Engineer: A phenylalanine on one of the target's strands sits against the third helix of our 63-residue minibinder. The target is a DUF1573 domain-containing protein.

Target: MTQFSQAVVAWGNPDFKAAVKCDIEQLSVNELPLQQGLRNGSVALDDDIQAMILNVQESDTSIRVKAGIFYKSIIAGCSCADDPTPVDEVDEHCEVQININKASGEATITLLQD

Starting binder: DNQELEELFDEAEELAQDLDDPADREKFSSLIERARDEDNPEEAYSYLLRIYKILKQRNKRKQ

The predicted pose of the binder on its target:
């Protein structure tokens, strides 16, 4: 389960969006559906993630966050290692919905398909 | 430079409207507006640059 500790601590605080953005930007391909969200490359990278918070909704027990995830990918194939052309990183964007349990800080992350 | 940022916003919107998929046009136009509404101009520029690069990539693929 993914922990959104900074977001939960900051809930009700003006810094909440910055806190949840920070929690997202520390995640990896193991926690974010970056590979599933690819539109341009074939292998997702997680070393340059930037999150944009699009919407925040609250219920009694949870916080629902819609976020845009900017990240990088590469176009990988059989010829990349032997090709003298440099391997180009390409820019990616996907949208996710994050449901954070207020009591535990545990969250689920779902890719939003367009 | 504020003039450079405003020019980048204008170009990004033009690129978004050139996309073939209406859902993508709406999505990226909405993302550009979200970046424009960001209070911190350094963050607004950062988001816009990412959006711009994606749009350039997608419009290149049409050629």
């Amino acid at each position: 389960m993914t922990q959104f500790s900074q977001a939960v601590v900051a809930w009700g605080n003006p810094d909440f969006k910055a806190a949840v953005k920070c929690d997202i930007e520390q995640l990896s391909v193991n926690e974010l559906p970056l590979q599933q969200g690819l539109r341009n490359g074939s292998v997702a990278l997680d070393d340059d993630i930037q999150a944009m918070i699009l919407n925040v909704q609250e219920s009694d027990t949870s916080i629902r966050v819609k976020a845009g995830i900017f990240y990088k990918s590469i176009i990988a194939g059989c010829s990349c290692a032997d090709d003298p052309t440099p391997v180009d990183e390409v820019d990616e964007h996907c949208e996710v919905q994050i449901n954070i349990n207020k009591a535990s800080g545990e969250a689920t992350i779902t890719l939003l398909q367009d | 430079d504020n003039q450079e940022l405003e020019e980048l916003f204008d170009e990004a919107e033009e690129l978004a409207q050139d996309l073939d998929d209406p859902a993508d046009r709406e999505k990226f136009s909405s993302l550009i507006e979200r970046a424009r509404d960001e209070d911190n101009p350094e963050e607004a520029y950062s988001y816009l640059l990412r959006i711009y690069k994606i749009l350039k990539q997608r419009n290149k693929r049409k050629q």

Analyst: That is target Phe70, and the binder's second helix also reaches the site. All structures and binding effects here are computed, not measured.

Engineer: Does F28W improve or worsen binding?

Analyst: It improves predicted binding and becomes the baseline. Binder Phe28, in the second helix, has no lasting contact, whereas the larger tryptophan reaches target His93. That packing plausibly outweighs losses elsewhere, including binder Leu31's contact with the same histidine.

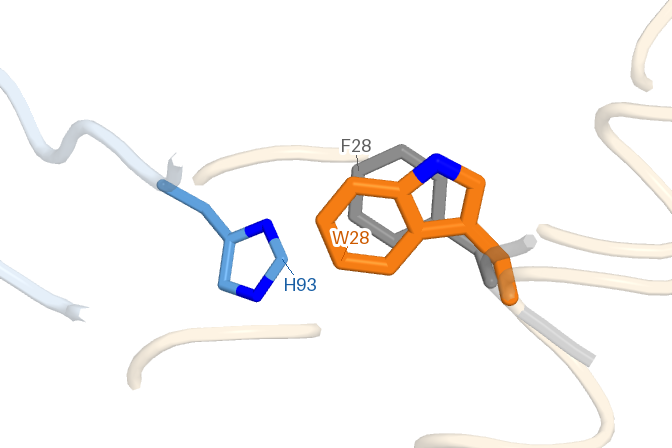
F28W beside target His93, with the old side chain gray, the new one orange and target residues blue. Only one of the repeated predictions is pictured each time, with dashes for its possible hydrogen bonds; only those that persist from model to model count as bonds in the text.

Engineer: What's the effect of R34M/E43R?

Analyst: Neutral, as modelled, so the baseline stays. Binder Met34 trades contacts with target Met52 and Ile53 for target Leu54. In the third helix, position 43 swaps a salt bridge to target Lys21 for one to Glu25. The exchanges may cancel.

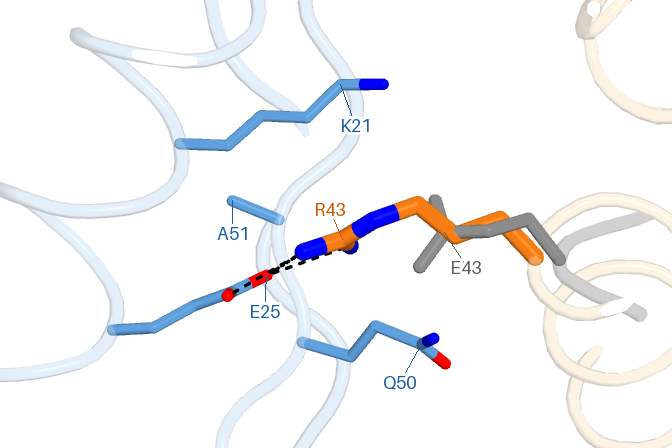
E43R with target Lys21 and Glu25.

Engineer: What is the expected outcome of S46P/Y47D/Q57K?

Analyst: Probably much diminished binding. Binder Tyr47 lies across target Gln50, Ala51, Met52 and Phe70. Aspartate gains a salt bridge to target Lys21 but stops packing against Ala51 and Phe70. Proline may also strain the third helix, while binder Lys57 only grazes the target.

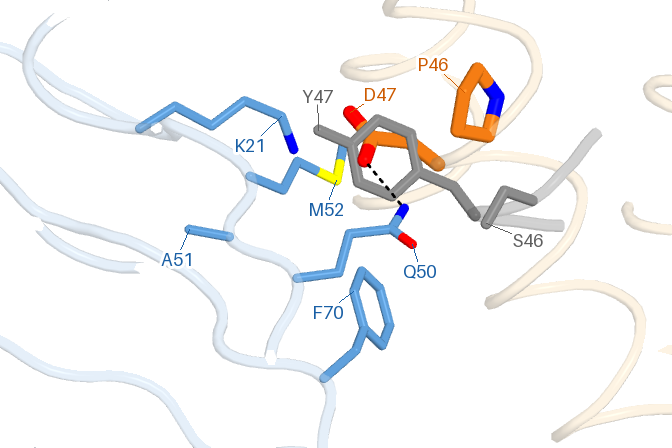
Y47D and S46P with target Lys21, Gln50, Met52 and Phe70.

Engineer: My colleague thinks R50Y binds more poorly than the baseline. Is that true?

Analyst: Yes, the prediction agrees. Binder Arg50 forms a salt bridge with target Asp48 and hydrogen-bonds to its backbone and to target Gln50. Tyrosine still rests on target Phe70, but losing those polar links is the likely cost.

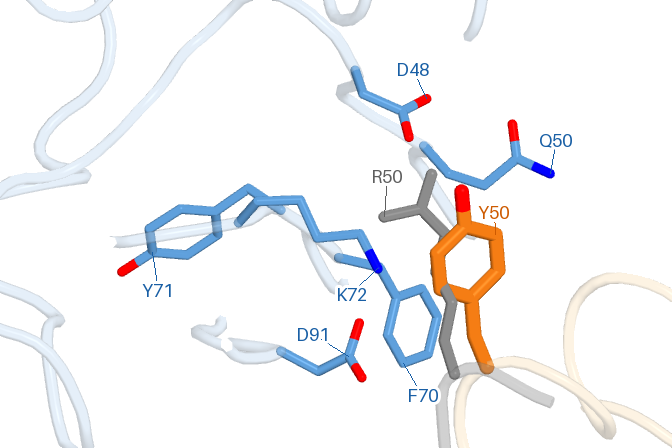
R50Y with target Asp48, Gln50 and Phe70.

Engineer: Is L31A/E43R/R50G an upgrade?

Analyst: No, a large predicted downgrade. Binder Gly50 has no side chain to reach target Asp48, Ala31 gives up target Leu54, and Arg43 cannot form a salt bridge with target Lys21. Any of these could contribute.

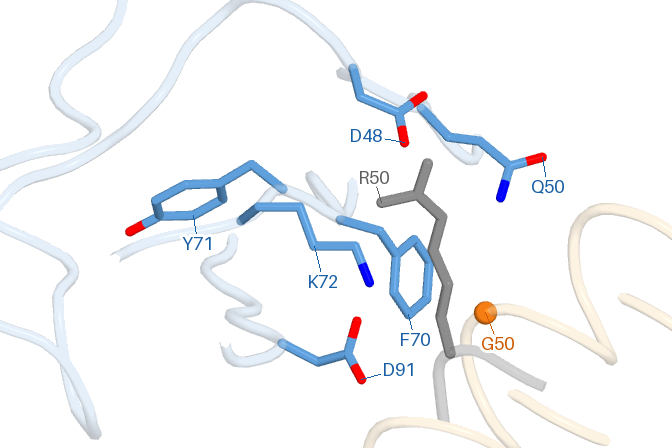
R50G with target Asp48, Gln50 and Phe70.

Engineer: What does E43D/R58I do to the strength of the complex?

Analyst: Nothing notable in the prediction. The shorter binder Asp43 loses the salt bridge to target Lys21, while Ile58 removes a positive charge near target Arg39. Either these offset each other or neither matters much.

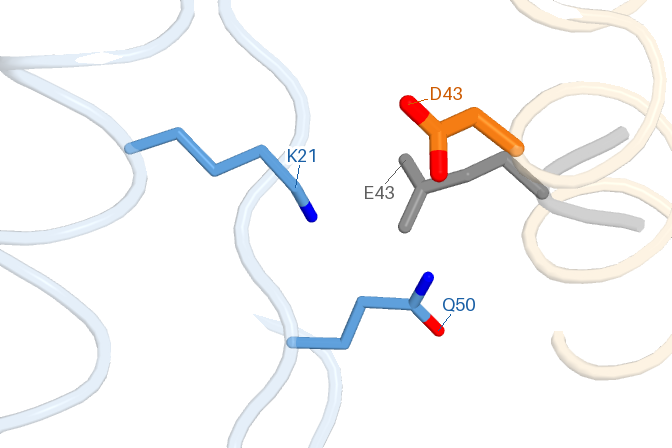
E43D with target Lys21 and Gln50.

Engineer: Does K53R help or hurt binding?

Analyst: Neither; it looks neutral in the model. Both side chains lie against target Asp91 from the third helix, and arginine also brings its charge near target Lys72. The baseline keeps lysine.

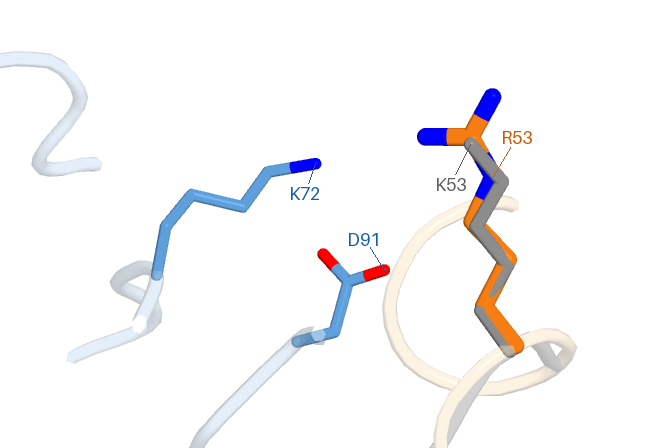
K53R with target Lys72 and Asp91.

Engineer: What's the effect of I51A/I54W?

Analyst: Negative, strongly so, and the predicted placement becomes unreliable. In the baseline, both binder isoleucines press on target Phe70, with Ile54 also touching Asp91, Glu92 and His93. Shrinking one and enlarging the other probably spoils that fit.

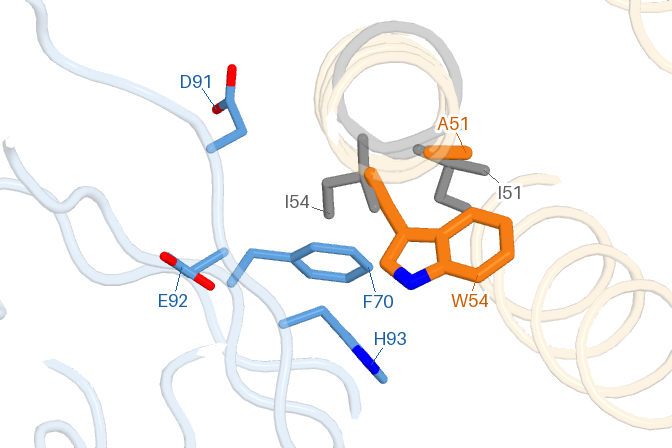
I54W and I51A laid onto the baseline's pose, with target Phe70, Asp91, Glu92 and His93.

Engineer: What outcome is expected for A35F?

Analyst: Probably far weaker binding. Binder Ala35, in the second helix, just brushes target Met52, and phenylalanine finds no stable contact. Binder Tyr47 also stops packing against target Ala51. The contacts hardly explain so large a drop, though the ring may crowd the binder's own helices.

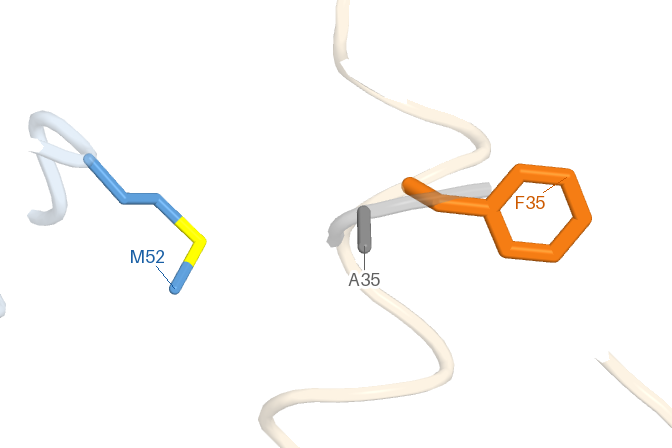
A35F with target Met52.

Engineer: Is my colleague right that R34Y/R50N binds more poorly?

Analyst: Yes, according to the prediction. Binder Tyr34 adds contact with target Leu54. Binder Asn50 retains target Gln50 and Phe70 but loses Asp48, as in the other replacements of Arg50, which makes that loss the likelier cause.

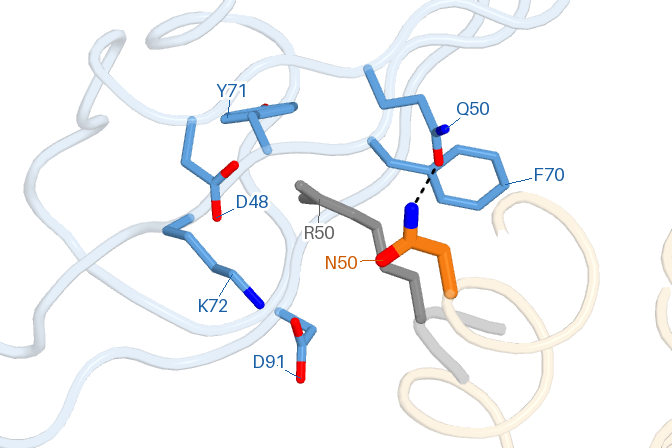
R50N with target Asp48, Gln50 and Phe70.

Engineer: Would Y47K/I51S/I54H be an upgrade?

Analyst: No, a steep computed downgrade, with no dependable binding arrangement. All three original binder residues pack against target Phe70, and polar replacements presumably cover its nonpolar ring poorly.

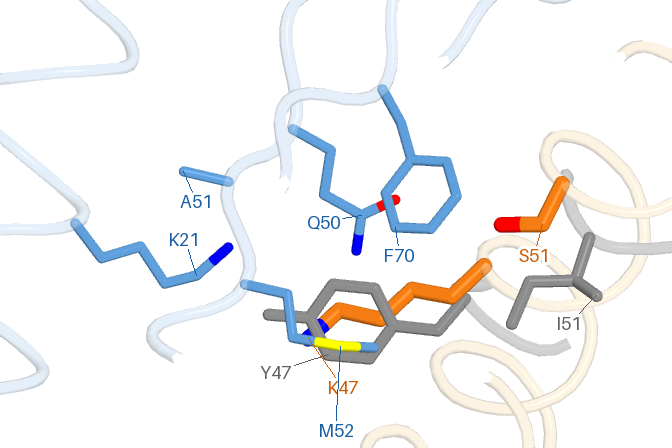
Y47K and I51S laid onto the baseline's pose, with target Lys21, Met52 and Phe70.

Engineer: What does L31K/E43I/I54M do to the complex?

Analyst: It is predicted to weaken it. Binder Lys31 leaves target Leu54 for His93 and a salt bridge with Glu95. However, binder Ile43 loses target Lys21, and both Met54 and Tyr47 come away from target Phe70. The new charge pair apparently cannot compensate.

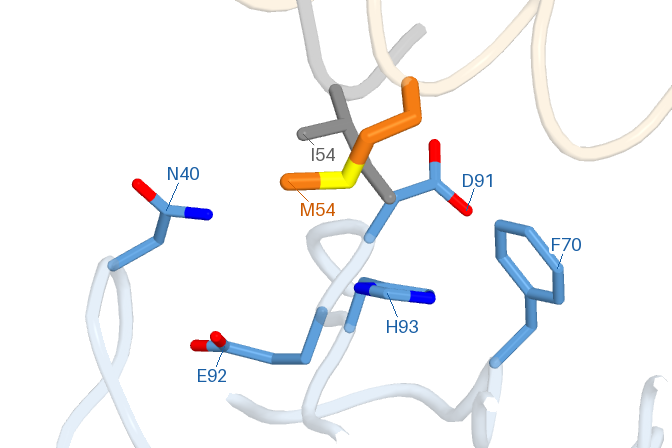
I54M with target Phe70, Asp91, Glu92 and His93.

Engineer: Does I51G/R58Q improve or worsen binding?

Analyst: It worsens predicted binding greatly, leaving the binder's placement uncertain. Binder Arg58 was replaced earlier without net harm, so I suspect Gly51, which removes a side chain from target Phe70 and may loosen the helix.

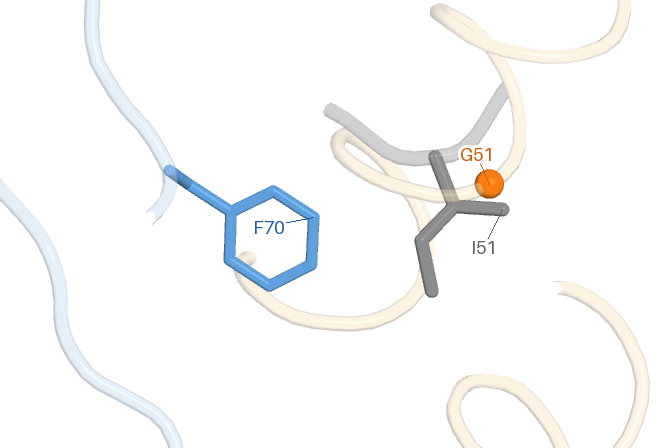
I51G laid onto the baseline's pose, with target Phe70.

Engineer: And the effect of L31E/Y47F/I51T?

Analyst: Negative, by a wide computed margin. Binder Phe47 preserves the ring's packing but loses the hydrogen bonds to target Lys21 and Ala51. Binder Thr51 scarcely reaches target Phe70, and Glu31 hydrogen-bonds to target His93 but sits near the like-charged Glu95. Their effects cannot be separated.

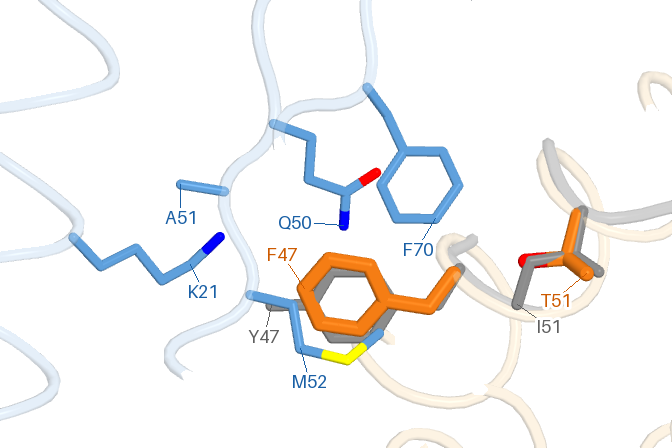
Y47F and I51T with target Lys21, Ala51, Met52 and Phe70.

Engineer: What should we expect from E38D/K53R/K62Q?

Analyst: Probably improved binding, and all three mutations enter the baseline. Binder positions 38, in a loop, and 62, near the chain's end, make no lasting target contact before or after, and K53R alone looks neutral. Binder Arg50 now also touches target Asp91, but the contacts leave the gain largely unexplained.

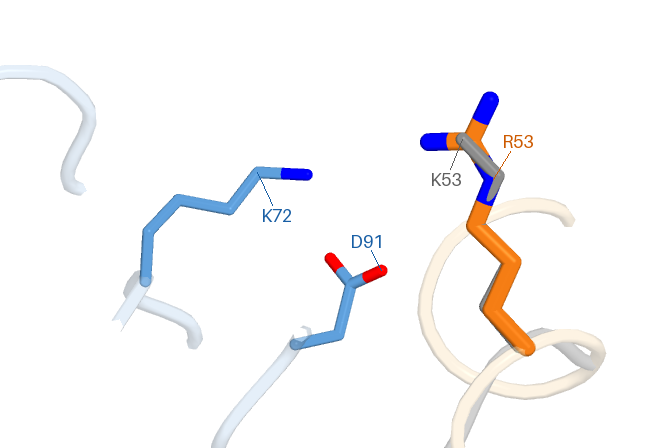
K53R with target Lys72 and Asp91.

Engineer: My colleague expects L31I/Y47L/R61Q to bind more poorly than that baseline. Do you agree?

Analyst: No, predicted binding is comparable, and the baseline stands. Binder Leu47 loses tyrosine's hydrogen bonds yet still covers target Gln50, Met52 and Phe70, suggesting that nonpolar bulk matters more here. Binder Ile31 shifts from target Leu54 to Met52, and Gln61 keeps a hydrogen bond to target Asn40 while losing Arg39.

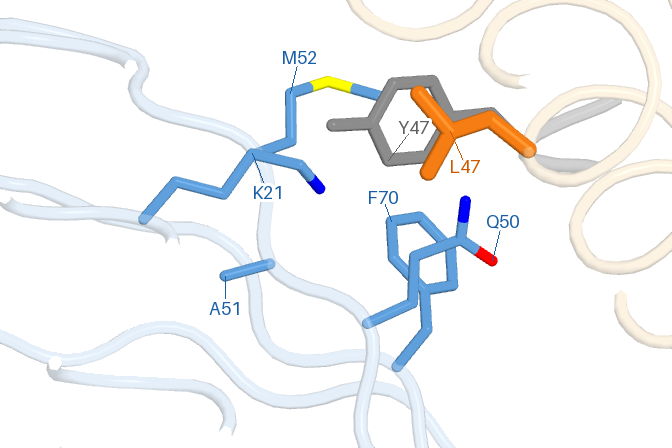
Y47L with target Gln50, Met52 and Phe70.

Engineer: Is R34I/Q57R an upgrade?

Analyst: Yes, a predicted upgrade, and it becomes the baseline. Binder Ile34 gives up a hydrogen bond to target Ile53's backbone but stays against Met52, a suitably nonpolar neighbor. Binder Gln57 only skims target Asn40, whereas the longer arginine packs against both Asn40 and Val90. Either mutation could supply the gain.

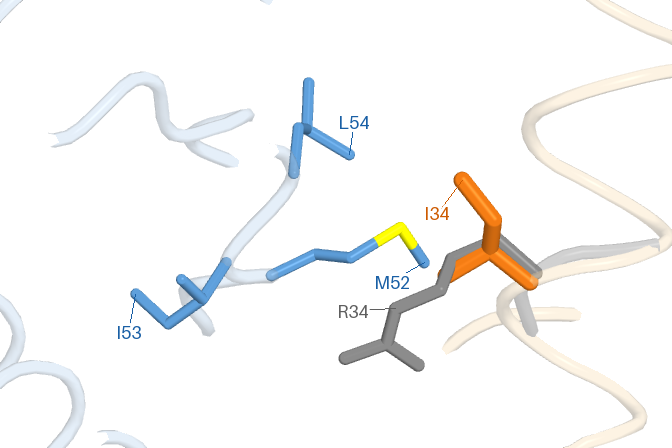
R34I with target Met52, Ile53 and Leu54.

Engineer: What does K27L/I34T/I51S do to the strength of the complex?

Analyst: It weakens it in the model. Binder Leu27 forfeits a salt bridge to target Asp114, and Ser51 has little contact with target Phe70, while Thr34 still meets target Met52. The lost charge pair and thinner packing probably both contribute.

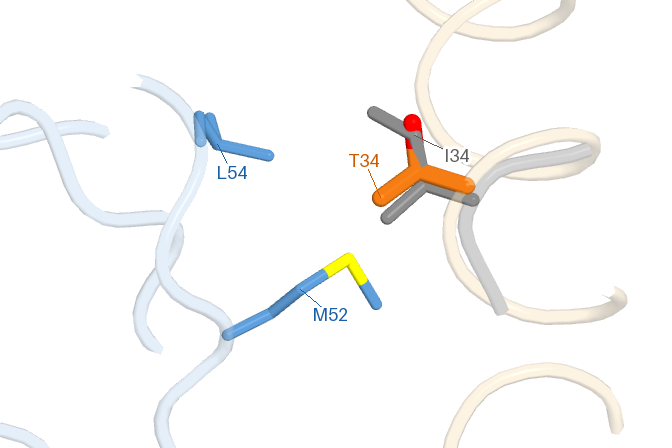
I34T with target Met52 and Leu54.

Engineer: Which design comes out best overall?

Analyst: The one carrying F28W/R34I/E38D/K53R/Q57R/K62Q. It is predicted to bind far better than the starting binder, with a confidently modelled interface.

Final binder: DNQELEELFDEAEELAQDLDDPADREKWSSLIEIARDDDNPEEAYSYLLRIYRILKRRNKRQQ

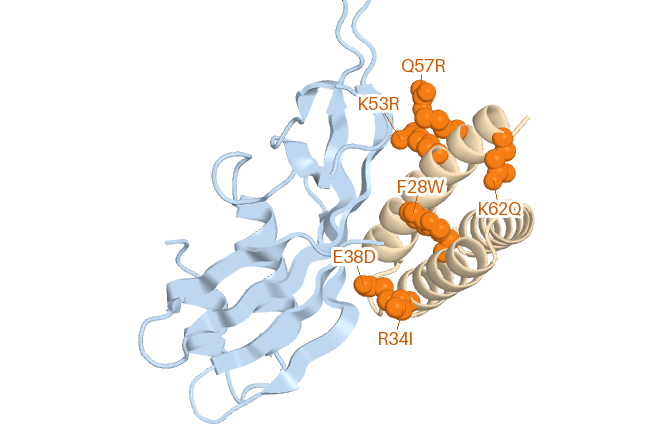
The final complex, with the target pale blue, the binder pale orange and side chains that differ from the start as orange spheres.

Engineer: So what does this target want from a binder?

Analyst: The predictions favor nonpolar cover over target Phe70 and Met52, from tyrosine or leucine at binder position 47 and isoleucines at 51 and 54. Every design that changes either isoleucine fares worse, although always alongside other mutations. They also favor binder Arg50 paired with target Asp48, and binder Trp28 against target His93. Binder Ile34 on target Met52 and Arg57 on target Asn40 and Val90 are favored as a pair.

Binder positions 43, 53 and 58 appear more tolerant. The predictions argue against a bulky ring at binder position 35, a charge at 47, small or polar residues at 51, and giving up Arg50.